# Designing a minibinder against a bacterial acyltransferase

A phenylalanine sits on a helix of this bacterial acyltransferase, in a site rich in leucines and edged with lysines. The starting design, a 63-residue minibinder, covers it with two helices and nearby loops. Nothing here is measured in a lab: the structures are computed, and each effect is judged from a prediction of the interface.

Target sequence: MTKLKKLFLISSFILPSKFKVYLYAKVLGWNISPSARIGYSLILCEELSMQNGAKIASLTCIKGLSRLEMEESSSIGPLNWITGFPLIKSKHFEEDIDREPLLHIQKHSAITSRHILDCTNKVTIGKYSTFAGFRSQILTHSIDLKEGRQRSAPVNIGDYCFVGTSCVLLPGSKIPNYSILAAGSVLTKEMLEENCLYGGGPAKKISAINPDEYGYMKRKVGFTW

Starting binder: DPFTPEELELILFSFRLLVAAGNLEAARAFLKVFKEFIKTPPGPDTPEVREVIRAMEEELRRQ

The predicted pose of the binder on its target:
């Protein structure tokens, strides 16, 4: 990101949402729907896409991403800290050929508030999913202690998932579709089985669930009441 | 719906931060886009908005 673009975004984050959305689309060429809303948040990324009804609340900081993609009616709540390591010439992550500093929030999904997301590699949150509660962390990079260098891997949350409060998701971890990660869990790897409750640190399958018995998993809008 | 006085103050303040930082290309783009925004229906073109535009134009003229 250029110094001038960074200064522009820093100078403009206090703008009223309707004008700010229009200004960012026109000046930066970002693909932002007129019905999208951006609160008082710093958005220091190369590319931003916000579809109809997508919303970023106030007091969230986003930096170091190549791309932030927010599908229809997706949302990011307040007081989140979302960072990544840009695609620049560096010895870091040389062997992570497909590395992409990307946060992709699919339709009707939500990140609530007070979370830390490391998007040095790709983070995907599937449709109708909730990264809920607060004080949860997603980490897509770490130091490989054996080799003494930084490594990254994506983190994937499937469709119709619910991530409980105070969870940690480590690099390369995955929650399959129609699954729940219980509050306080540490997800250390890719889980393979859909329709499950996972929990613990390290997280393990606790039980199967039947999505047809869950009103949450039958939603056709992101709204929960 | 019109901008509130507080919103107009924030718009002018943001513009002035661009000028103060020496980012005049962005400041000119900001002003151009703001003028377009207030003309696009349902744009909030009011006397208060026009006064803010005049202030921005004068600020750039001094540069």
């Amino acid at each position: 990101m250029t110094k001038l673009k960074k200064l522009f975004l820093i100078s403009s984050f206090i703008l009223p949402s309707k004008f700010k959305v229009y200004l960012y689309a026109k000046v930066l060429g970002w693909n932002i729907s007129p019905s999208a809303r951006i609160g008082y948040s710093l958005i220091l990324c190369e590319e931003l896409s916000m579809q109809n009804g997508a919303k970023i609340a106030s007091l969230t900081c986003i930096k170091g991403l190549s791309r932030l993609e927010m599908e229809e009616s997706s949302s990011i709540g307040p007081l989140n800290w979302i960072t990544g390591f840009p695609l620049i010439k560096s010895k870091h992550f040389e062997e992570d050929i497909d590395r992409e500093p990307l946060l992709h929030i699919q339709k009707h999904s939500a990140i609530t508030s007070r979370h830390i997301l490391d998007c040095t590699n790709k983070v995907t949150i599937g449709k109708y999913s909730t990264f809920a509660g607060f004080r949860s962390q997603i980490l897509t990079h770490s130091i490989d202690l054996k080799e003494g260098r930084q490594r990254s891997a994506p983190v994937n949350i499937g469709d119709y998932c619910f991530v409980g409060t105070s969870c940690v998701l480590l690099p390369g971890s995955k929650i399959p579709n129609y699954s729940i990660l219980a509050a306080g869990s540490v997800l250390t790897k890719e889980m393979l089985e859909e329709n499950c409750l996972y929990g613990g640190g390290p997280a393990k399958k606790i039980s199967a669930i039947n999505p047809d018995e869950y009103g949450y998993m039958k939603r056709k809008v992101g709204f929960t009441w | 719906d019109p901008f509130t006085p507080e919103e107009l103050e924030l718009i002018l303040f943001s513009f002035r931060l661009l000028v103060a930082a020496g980012n005049l290309e962005a400041a000119r783009a900001f002003l151009k886009v703001f003028k377009e925004f207030i003309k696009t229906p349902p744009g909030p073109d009011t006397p208060e908005v026009r006064e803010v535009i005049r202030a921005m134009e004068e600020e750039l003229r001094r540069q």

Each candidate makes one or two edits to the current lead, which is initially the starting design.

## The second helix and the connecting loop

The binder's Phe37 rests against the target's Lys18, Phe19 and Tyr22, while Glu36 grazes Tyr22. How does changing glutamate 36 to aspartate and phenylalanine 37 to tryptophan alter recognition?

Predicted recognition worsens sharply. Both new residues keep the old partners, so the contacts do not explain the loss. Tryptophan may be too bulky, but the aspartate could also contribute.

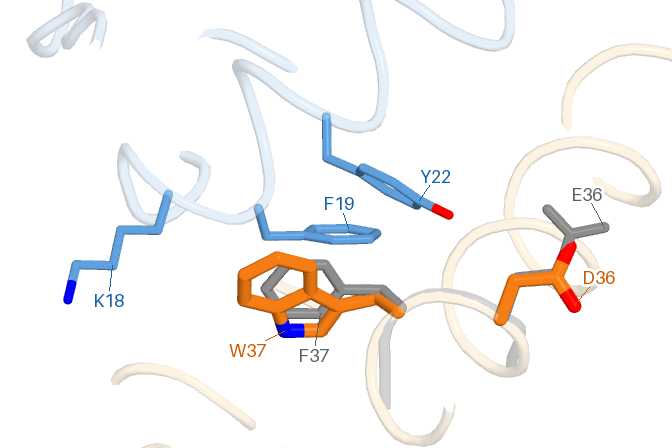
Phenylalanine 37 to tryptophan and glutamate 36 to aspartate near the target's Lys18, Phe19 and Tyr22, with old side chains gray, new ones orange and target residues blue. Each close-up shows one of several predicted models, with close polar atoms joined by dashes; some don't hold up in repeat predictions, and the text doesn't count them.

The binder's Asn23, between the helices, touches the target's Leu4 and hydrogen-bonds to its backbone. Which binds more tightly, the asparagine 23 to phenylalanine candidate or the current lead?

The candidate is predicted to, and becomes the lead. Phe23 gives up the hydrogen bond but meets the target's Leu4 and Leu7, and the binder's Phe3 gains contact with the target's Pro16. A ring probably covers these leucines better than a small amide does.

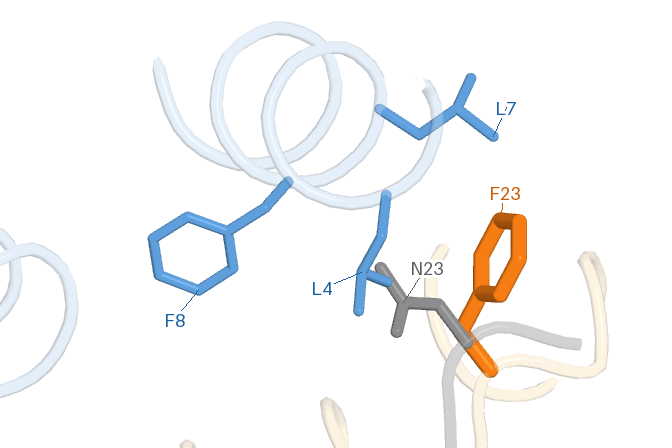
Asparagine 23 to phenylalanine beside the target's Leu4, Leu7 and Phe8.

The binder's Glu7 lies against the target's Pro16, and Phe37 against Lys18, Phe19 and Tyr22. What do glutamate 7 to leucine and phenylalanine 37 to valine do to affinity?

They lower predicted affinity greatly, and the binder cannot be placed reliably. Valine may be too short to replace the ring, though neither edit is isolated.

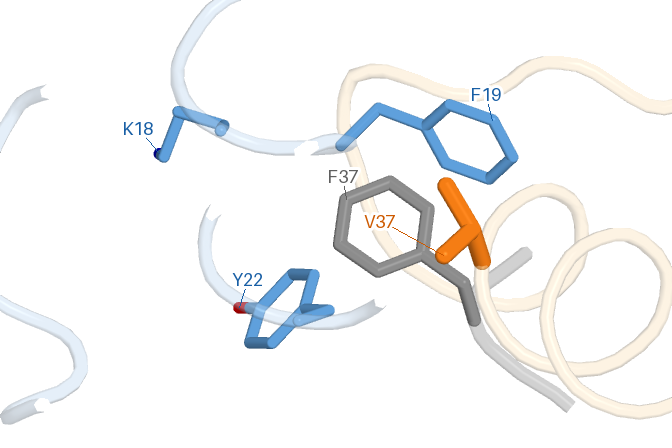
Phenylalanine 37 to valine with the target's Lys18, Phe19 and Tyr22.

The binder's Phe13 contacts the target's Ile14, while Phe37 sits by Phe19. How does changing phenylalanine 13 to lysine and phenylalanine 37 to threonine affect recognition?

Modelled recognition is far worse, and the binder shifts position. Lys13 meets the target's Trp81 but lies near the like-charged Lys63, and Thr37 only brushes the target's Leu59 and Leu79. Losing two hydrophobic rings plausibly undermines the original fit.

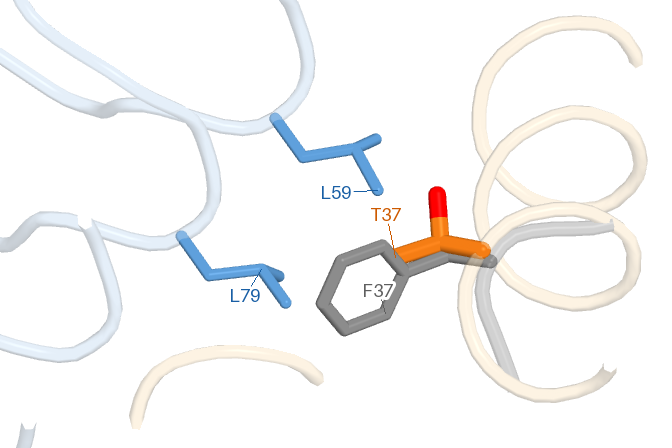
Phenylalanine 37 to threonine in superimposed binders, with the target's Leu59 and Leu79.

## The first helix and surrounding loops

The binder's Asp1 forms a salt bridge with the target's Lys18, and its Leu18 touches the target's Phe8. Which binds more tightly, the current lead or a candidate changing aspartate 1 to glutamate and leucine 18 to lysine?

They look equivalent in the prediction, so the lead stays. The candidate sits differently, with Glu1 skimming the target's Trp81 and Thr83 and its new lysine hydrogen-bonding to the target's Ser11 backbone. The tie therefore says little about whether lysine suits the original arrangement.

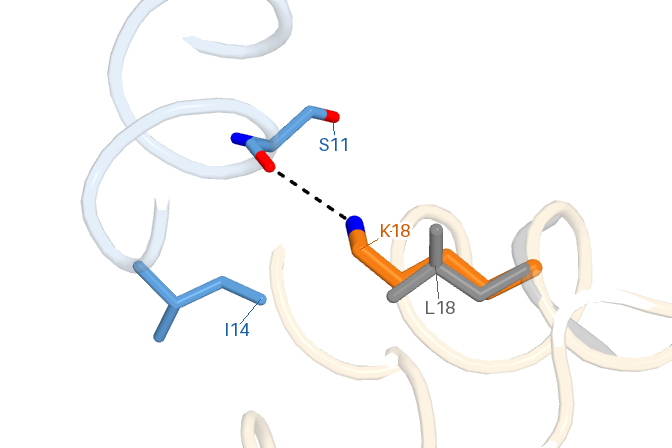
Leucine 18 to lysine in superimposed binders, with the target's Ser11 and Ile14.

The binder's Phe3 covers the target's Pro16 and Phe19, and Glu36 lightly touches Tyr22 and Lys26. What do phenylalanine 3 to glutamine and glutamate 36 to leucine do to affinity?

Expected affinity falls steeply, and no dependable placement emerges. Removing a ring from a hydrophobic patch is a plausible cause, although the leucine may share responsibility.

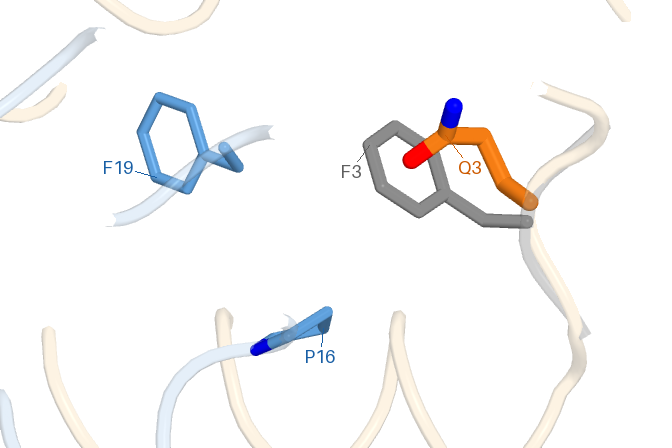
Phenylalanine 3 to glutamine overlaid on the lead's arrangement, with the target's Pro16 and Phe19.

The binder's Phe13 leans on the target's Ile14, while Ala26 has no consistent partner. How does changing phenylalanine 13 to leucine and alanine 26 to glycine alter recognition?

Predicted recognition improves, and both edits carry forward. Leu13 keeps the Ile14 contact, and Gly26 grazes the target's Phe8. The binder's Ala21 now reaches the target's Leu7, and Phe23 reaches Phe8. Smaller residues may let the binder settle closer, but the credit cannot be divided.

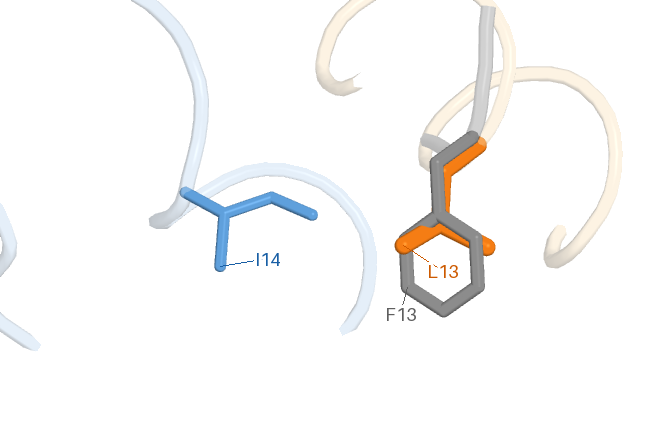
Phenylalanine 13 to leucine beside the target's Ile14.

The binder's Phe3 now touches the target's Pro16, Lys18 and Phe19, and Leu10 touches Ile14. Which binds more tightly, the current lead or a candidate changing phenylalanine 3 to proline and leucine 10 to phenylalanine?

The lead is predicted to, by a wide margin, and the candidate's position is uncertain. Losing Phe3 is again a suspect, though the added ring at position 10 might also fit poorly.

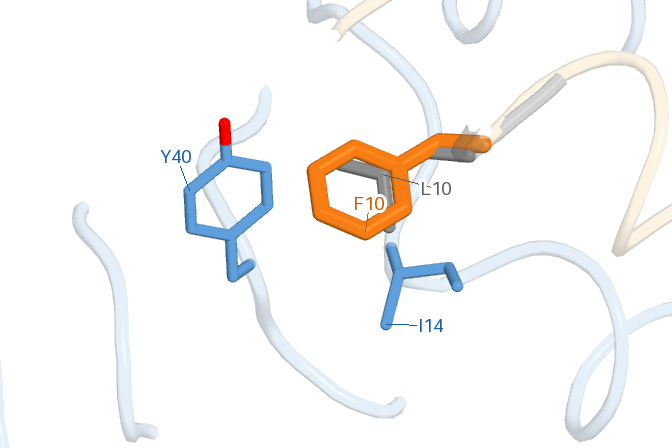
Leucine 10 to phenylalanine near the target's Ile14 and Tyr40.

The binder's Pro44 sits in a loop without lasting target contact. What does proline 44 to histidine do to affinity?

It leaves predicted affinity about the same, and the lead stays. Histidine finds no regular partner either, as expected away from the interface.

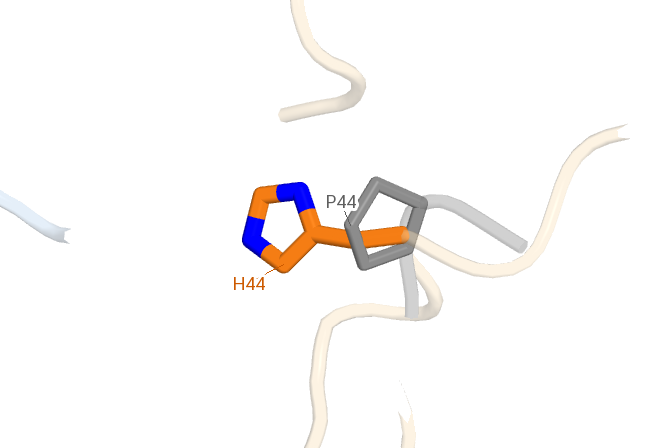
Proline 44 to histidine, with no target residue close enough to draw.

## Around the target's Ile14, Pro16 and Phe19

The binder's Glu7 still lies against the target's Pro16. How does glutamate 7 to aspartate alter recognition?

Computed recognition worsens. The binder adopts another position, where Asp7 forms salt bridges with the target's Lys6 and Lys63. These charge pairs apparently do not make up for leaving the original fit.

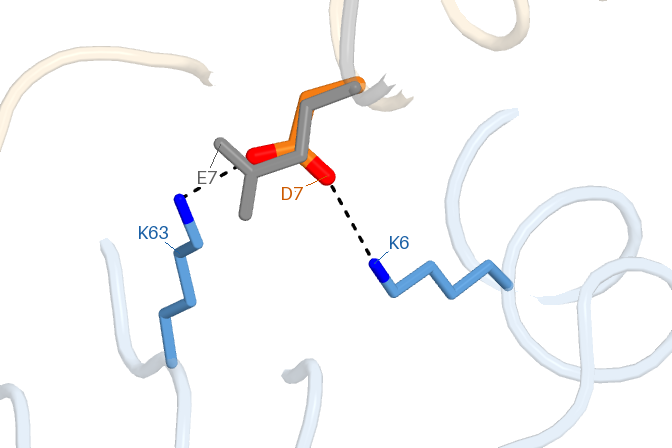
Glutamate 7 to aspartate in superimposed binders, with the target's Lys6 and Lys63.

The binder's Leu10 meets the target's Ile14, and Phe37 meets Lys18, Phe19 and Tyr22. Which binds more tightly, the current lead or a candidate changing leucine 10 to isoleucine and phenylalanine 37 to tyrosine?

The prediction favors the lead. Ile10 adds contact with the target's Leu15, and Tyr37 keeps the ring's partners. However, the binder's Asp1 loses a backbone hydrogen bond with the target's Lys18, Phe3 leaves that lysine, and Leu13 leaves Ile14. Either edit might disturb the fit.

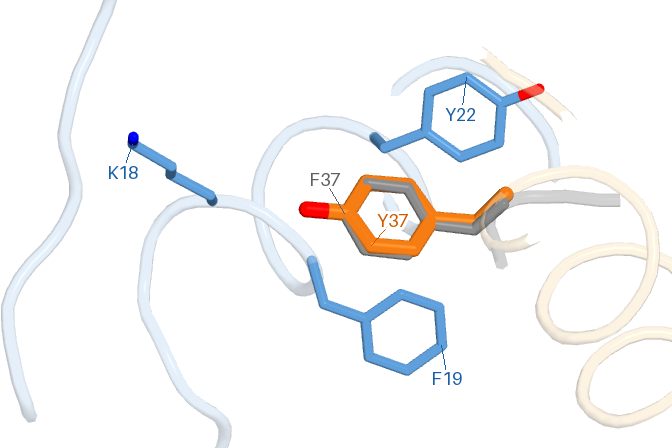
Phenylalanine 37 to tyrosine among the target's Lys18, Phe19 and Tyr22.

The binder's Glu7 and Leu10 touch the target's Pro16 and Ile14, respectively. What do glutamate 7 to aspartate and leucine 10 to arginine do to affinity?

They raise predicted affinity, giving a new lead. Asp7 stays on Pro16, while Arg10 keeps Ile14 and also lies against the target's Tyr40, hydrogen-bonding to it. The binder's Asp1 and Phe3 let go of the target's Lys18. Since aspartate alone fares worse, arginine probably drives the gain, alone or through the pairing: its long stem supplies hydrophobic contact and its tip donates hydrogen bonds.

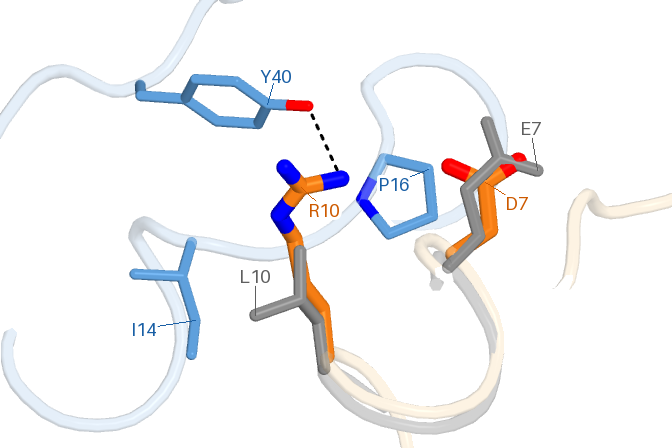
Leucine 10 to arginine and glutamate 7 to aspartate near the target's Ile14, Pro16 and Tyr40.

## The connecting loop and both helix faces

The binder's Phe23 spans the target's Leu4, Leu7 and Phe8. How does phenylalanine 23 to histidine alter recognition?

Predicted recognition is essentially unchanged, and Phe23 stays. His23 touches only Leu4 but hydrogen-bonds to its backbone, perhaps offsetting the lost coverage. Asparagine makes those same contacts in the starting design, so contacts alone do not explain why histidine matches phenylalanine.

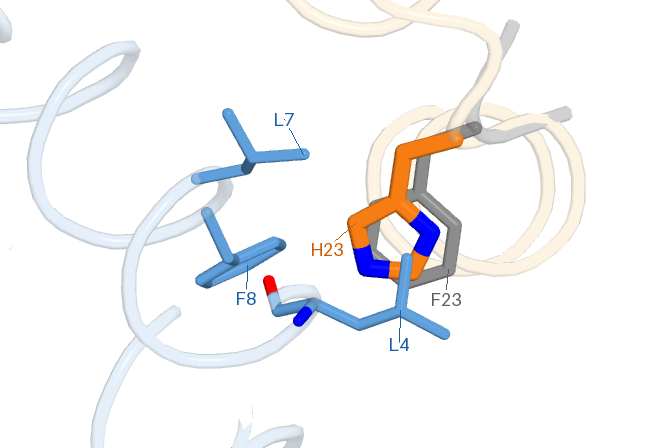
Phenylalanine 23 to histidine beside the target's Leu4, Leu7 and Phe8.

The binder's Asp7 touches the target's Pro16, and its Leu18 lies against Phe8 and Ser11. Which binds more tightly, the current lead or a candidate changing aspartate 7 to glutamine and leucine 18 to alanine?

The lead is far ahead in the prediction. Gln7 keeps Pro16, but Ala18 merely brushes Ser11. The binder's Ile11, Leu17 and Ala21 lose the target's Phe19, Ser11 and Leu7, respectively. A gap left by leucine could loosen the helix, though glutamine's part is unknown.

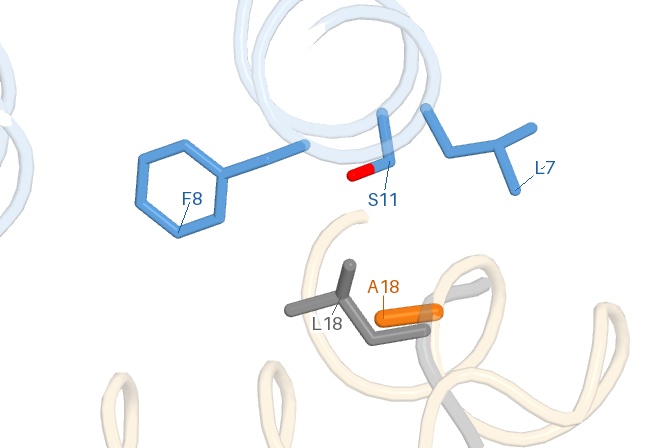
Leucine 18 to alanine near the target's Leu7, Phe8 and Ser11.

The binder's Arg10 engages the target's Ile14 and Tyr40, and Phe34 contacts Phe19. What do arginine 10 to glutamine and phenylalanine 34 to methionine do to affinity?

They lower expected affinity. Gln10 still hydrogen-bonds to Tyr40 but loses the close packing with both partners, while Met34 retains Phe19. The hydrogen bond alone may be insufficient, or methionine may replace the ring poorly.

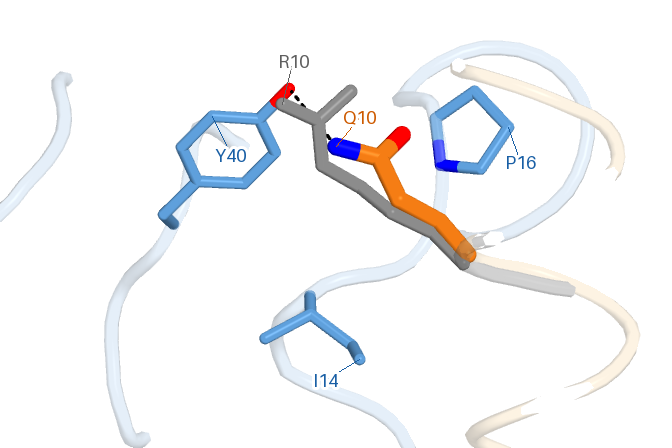
Arginine 10 to glutamine near the target's Ile14, Pro16 and Tyr40.

The binder's Asp7 sits by the target's Pro16, and Phe23 by Leu4, Leu7 and Phe8. How does changing aspartate 7 to tyrosine and phenylalanine 23 to alanine alter recognition?

Modelled recognition deteriorates greatly. Tyr7 keeps Pro16, Ala23 hardly reaches Leu4, and the binder's Phe3 loses the target's Pro16 and Phe19. Tyrosine may displace Phe3 while alanine uncovers the leucines, weakening both ends of the interface.

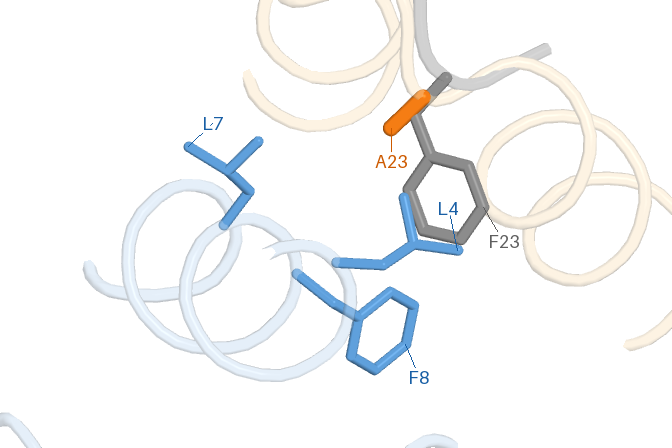
Phenylalanine 23 to alanine beside the target's Leu4, Leu7 and Phe8.

The binder's Glu36 skims the target's Tyr22, and Phe37 contacts Lys18, Phe19 and Tyr22. Which binds more tightly, the current lead or a candidate changing glutamate 36 to tyrosine and phenylalanine 37 to tyrosine?

The lead is predicted to. Tyr36 makes fuller contact with Tyr22 and Tyr37 keeps the old partners, so the contacts leave the decline unexplained. Both candidates with Tyr37 fall behind, hinting that its hydroxyl is unwelcome, though it is never tried alone.

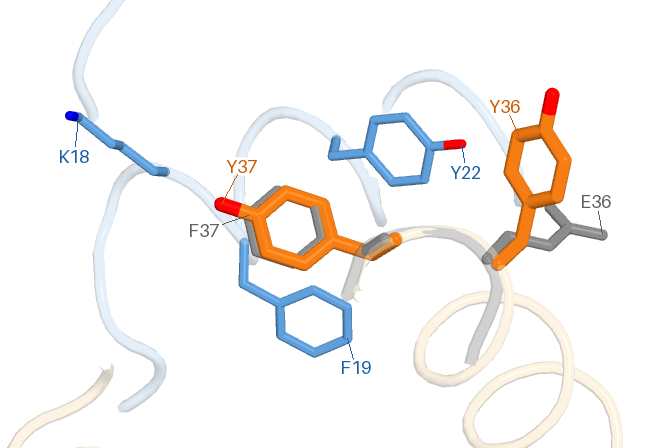
Phenylalanine 37 to tyrosine and glutamate 36 to tyrosine near the target's Lys18, Phe19 and Tyr22.

The binder's Arg10 reaches the target's Ile14 and Tyr40, while Phe37 lies against Lys18, Phe19 and Tyr22. What do arginine 10 to methionine and phenylalanine 37 to arginine do to affinity?

Predicted affinity drops sharply. Met10 keeps only Ile14, Arg37 keeps Phe19 and Tyr22 but leaves Lys18, and the binder's Phe3 loses the target's Pro16. Both the missing Tyr40 bond and a positive charge near the target's lysine could contribute.

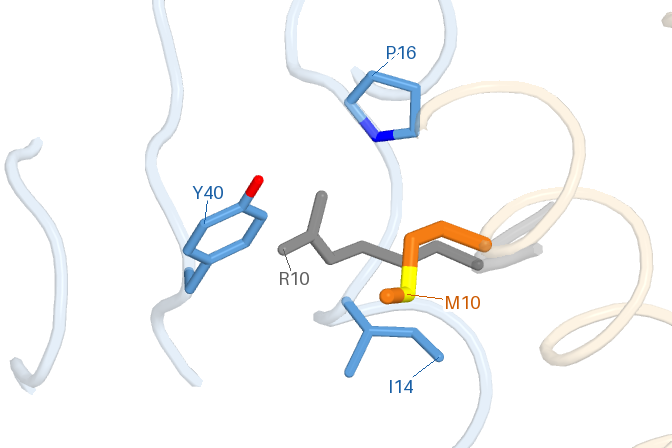
Arginine 10 to methionine near the target's Ile14, Pro16 and Tyr40.

## The whole interface

The best design carries glutamate 7 to aspartate, leucine 10 to arginine, phenylalanine 13 to leucine, asparagine 23 to phenylalanine and alanine 26 to glycine. It is predicted to bind far better than the start, with a confidently modelled interface.

Final binder: DPFTPEDLERILLSFRLLVAAGFLEGARAFLKVFKEFIKTPPGPDTPEVREVIRAMEEELRRQ

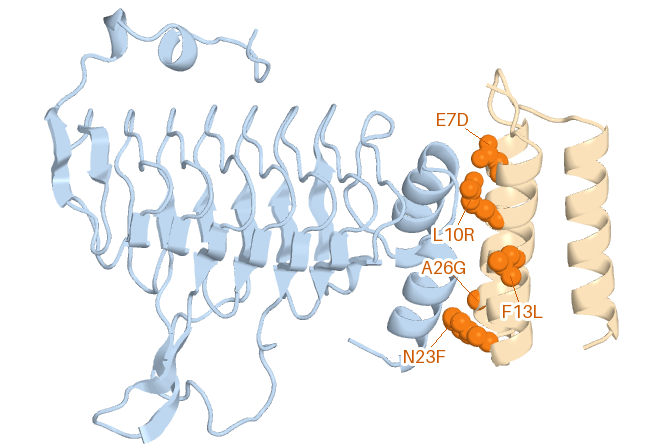
The final complex, with the target pale blue, the binder pale orange and side chains that differ from the start as orange spheres.

The predictions favor a hydrophobic cover for the target's Phe19, supplied by the binder's Phe3, Ile11, Phe30, Phe34 and Phe37, with Val33 alongside on the target's Tyr22, Leu23 and Lys26. Every candidate replacing Phe3, Phe34 or Phe37 falls behind, although each also carries a second edit.

Over the target's Leu4, Leu7 and Phe8, they favor a ring at binder position 23, either phenylalanine or histidine, with Leu18 and the small Ala21 nearby. The binder's Ser14 hydrogen-bonds to the target's Ser11 backbone. Toward the target's Ile14 and Tyr40, they favor the long, hydrogen-bonding Arg10, accompanied by Asp7. Leu13, on Ile14, is favored together with Gly26.

The predictions argue against giving up the binder's rings at 3, 34 and 37, shrinking positions 18 or 23 to alanine, and introducing Asp7 without Arg10.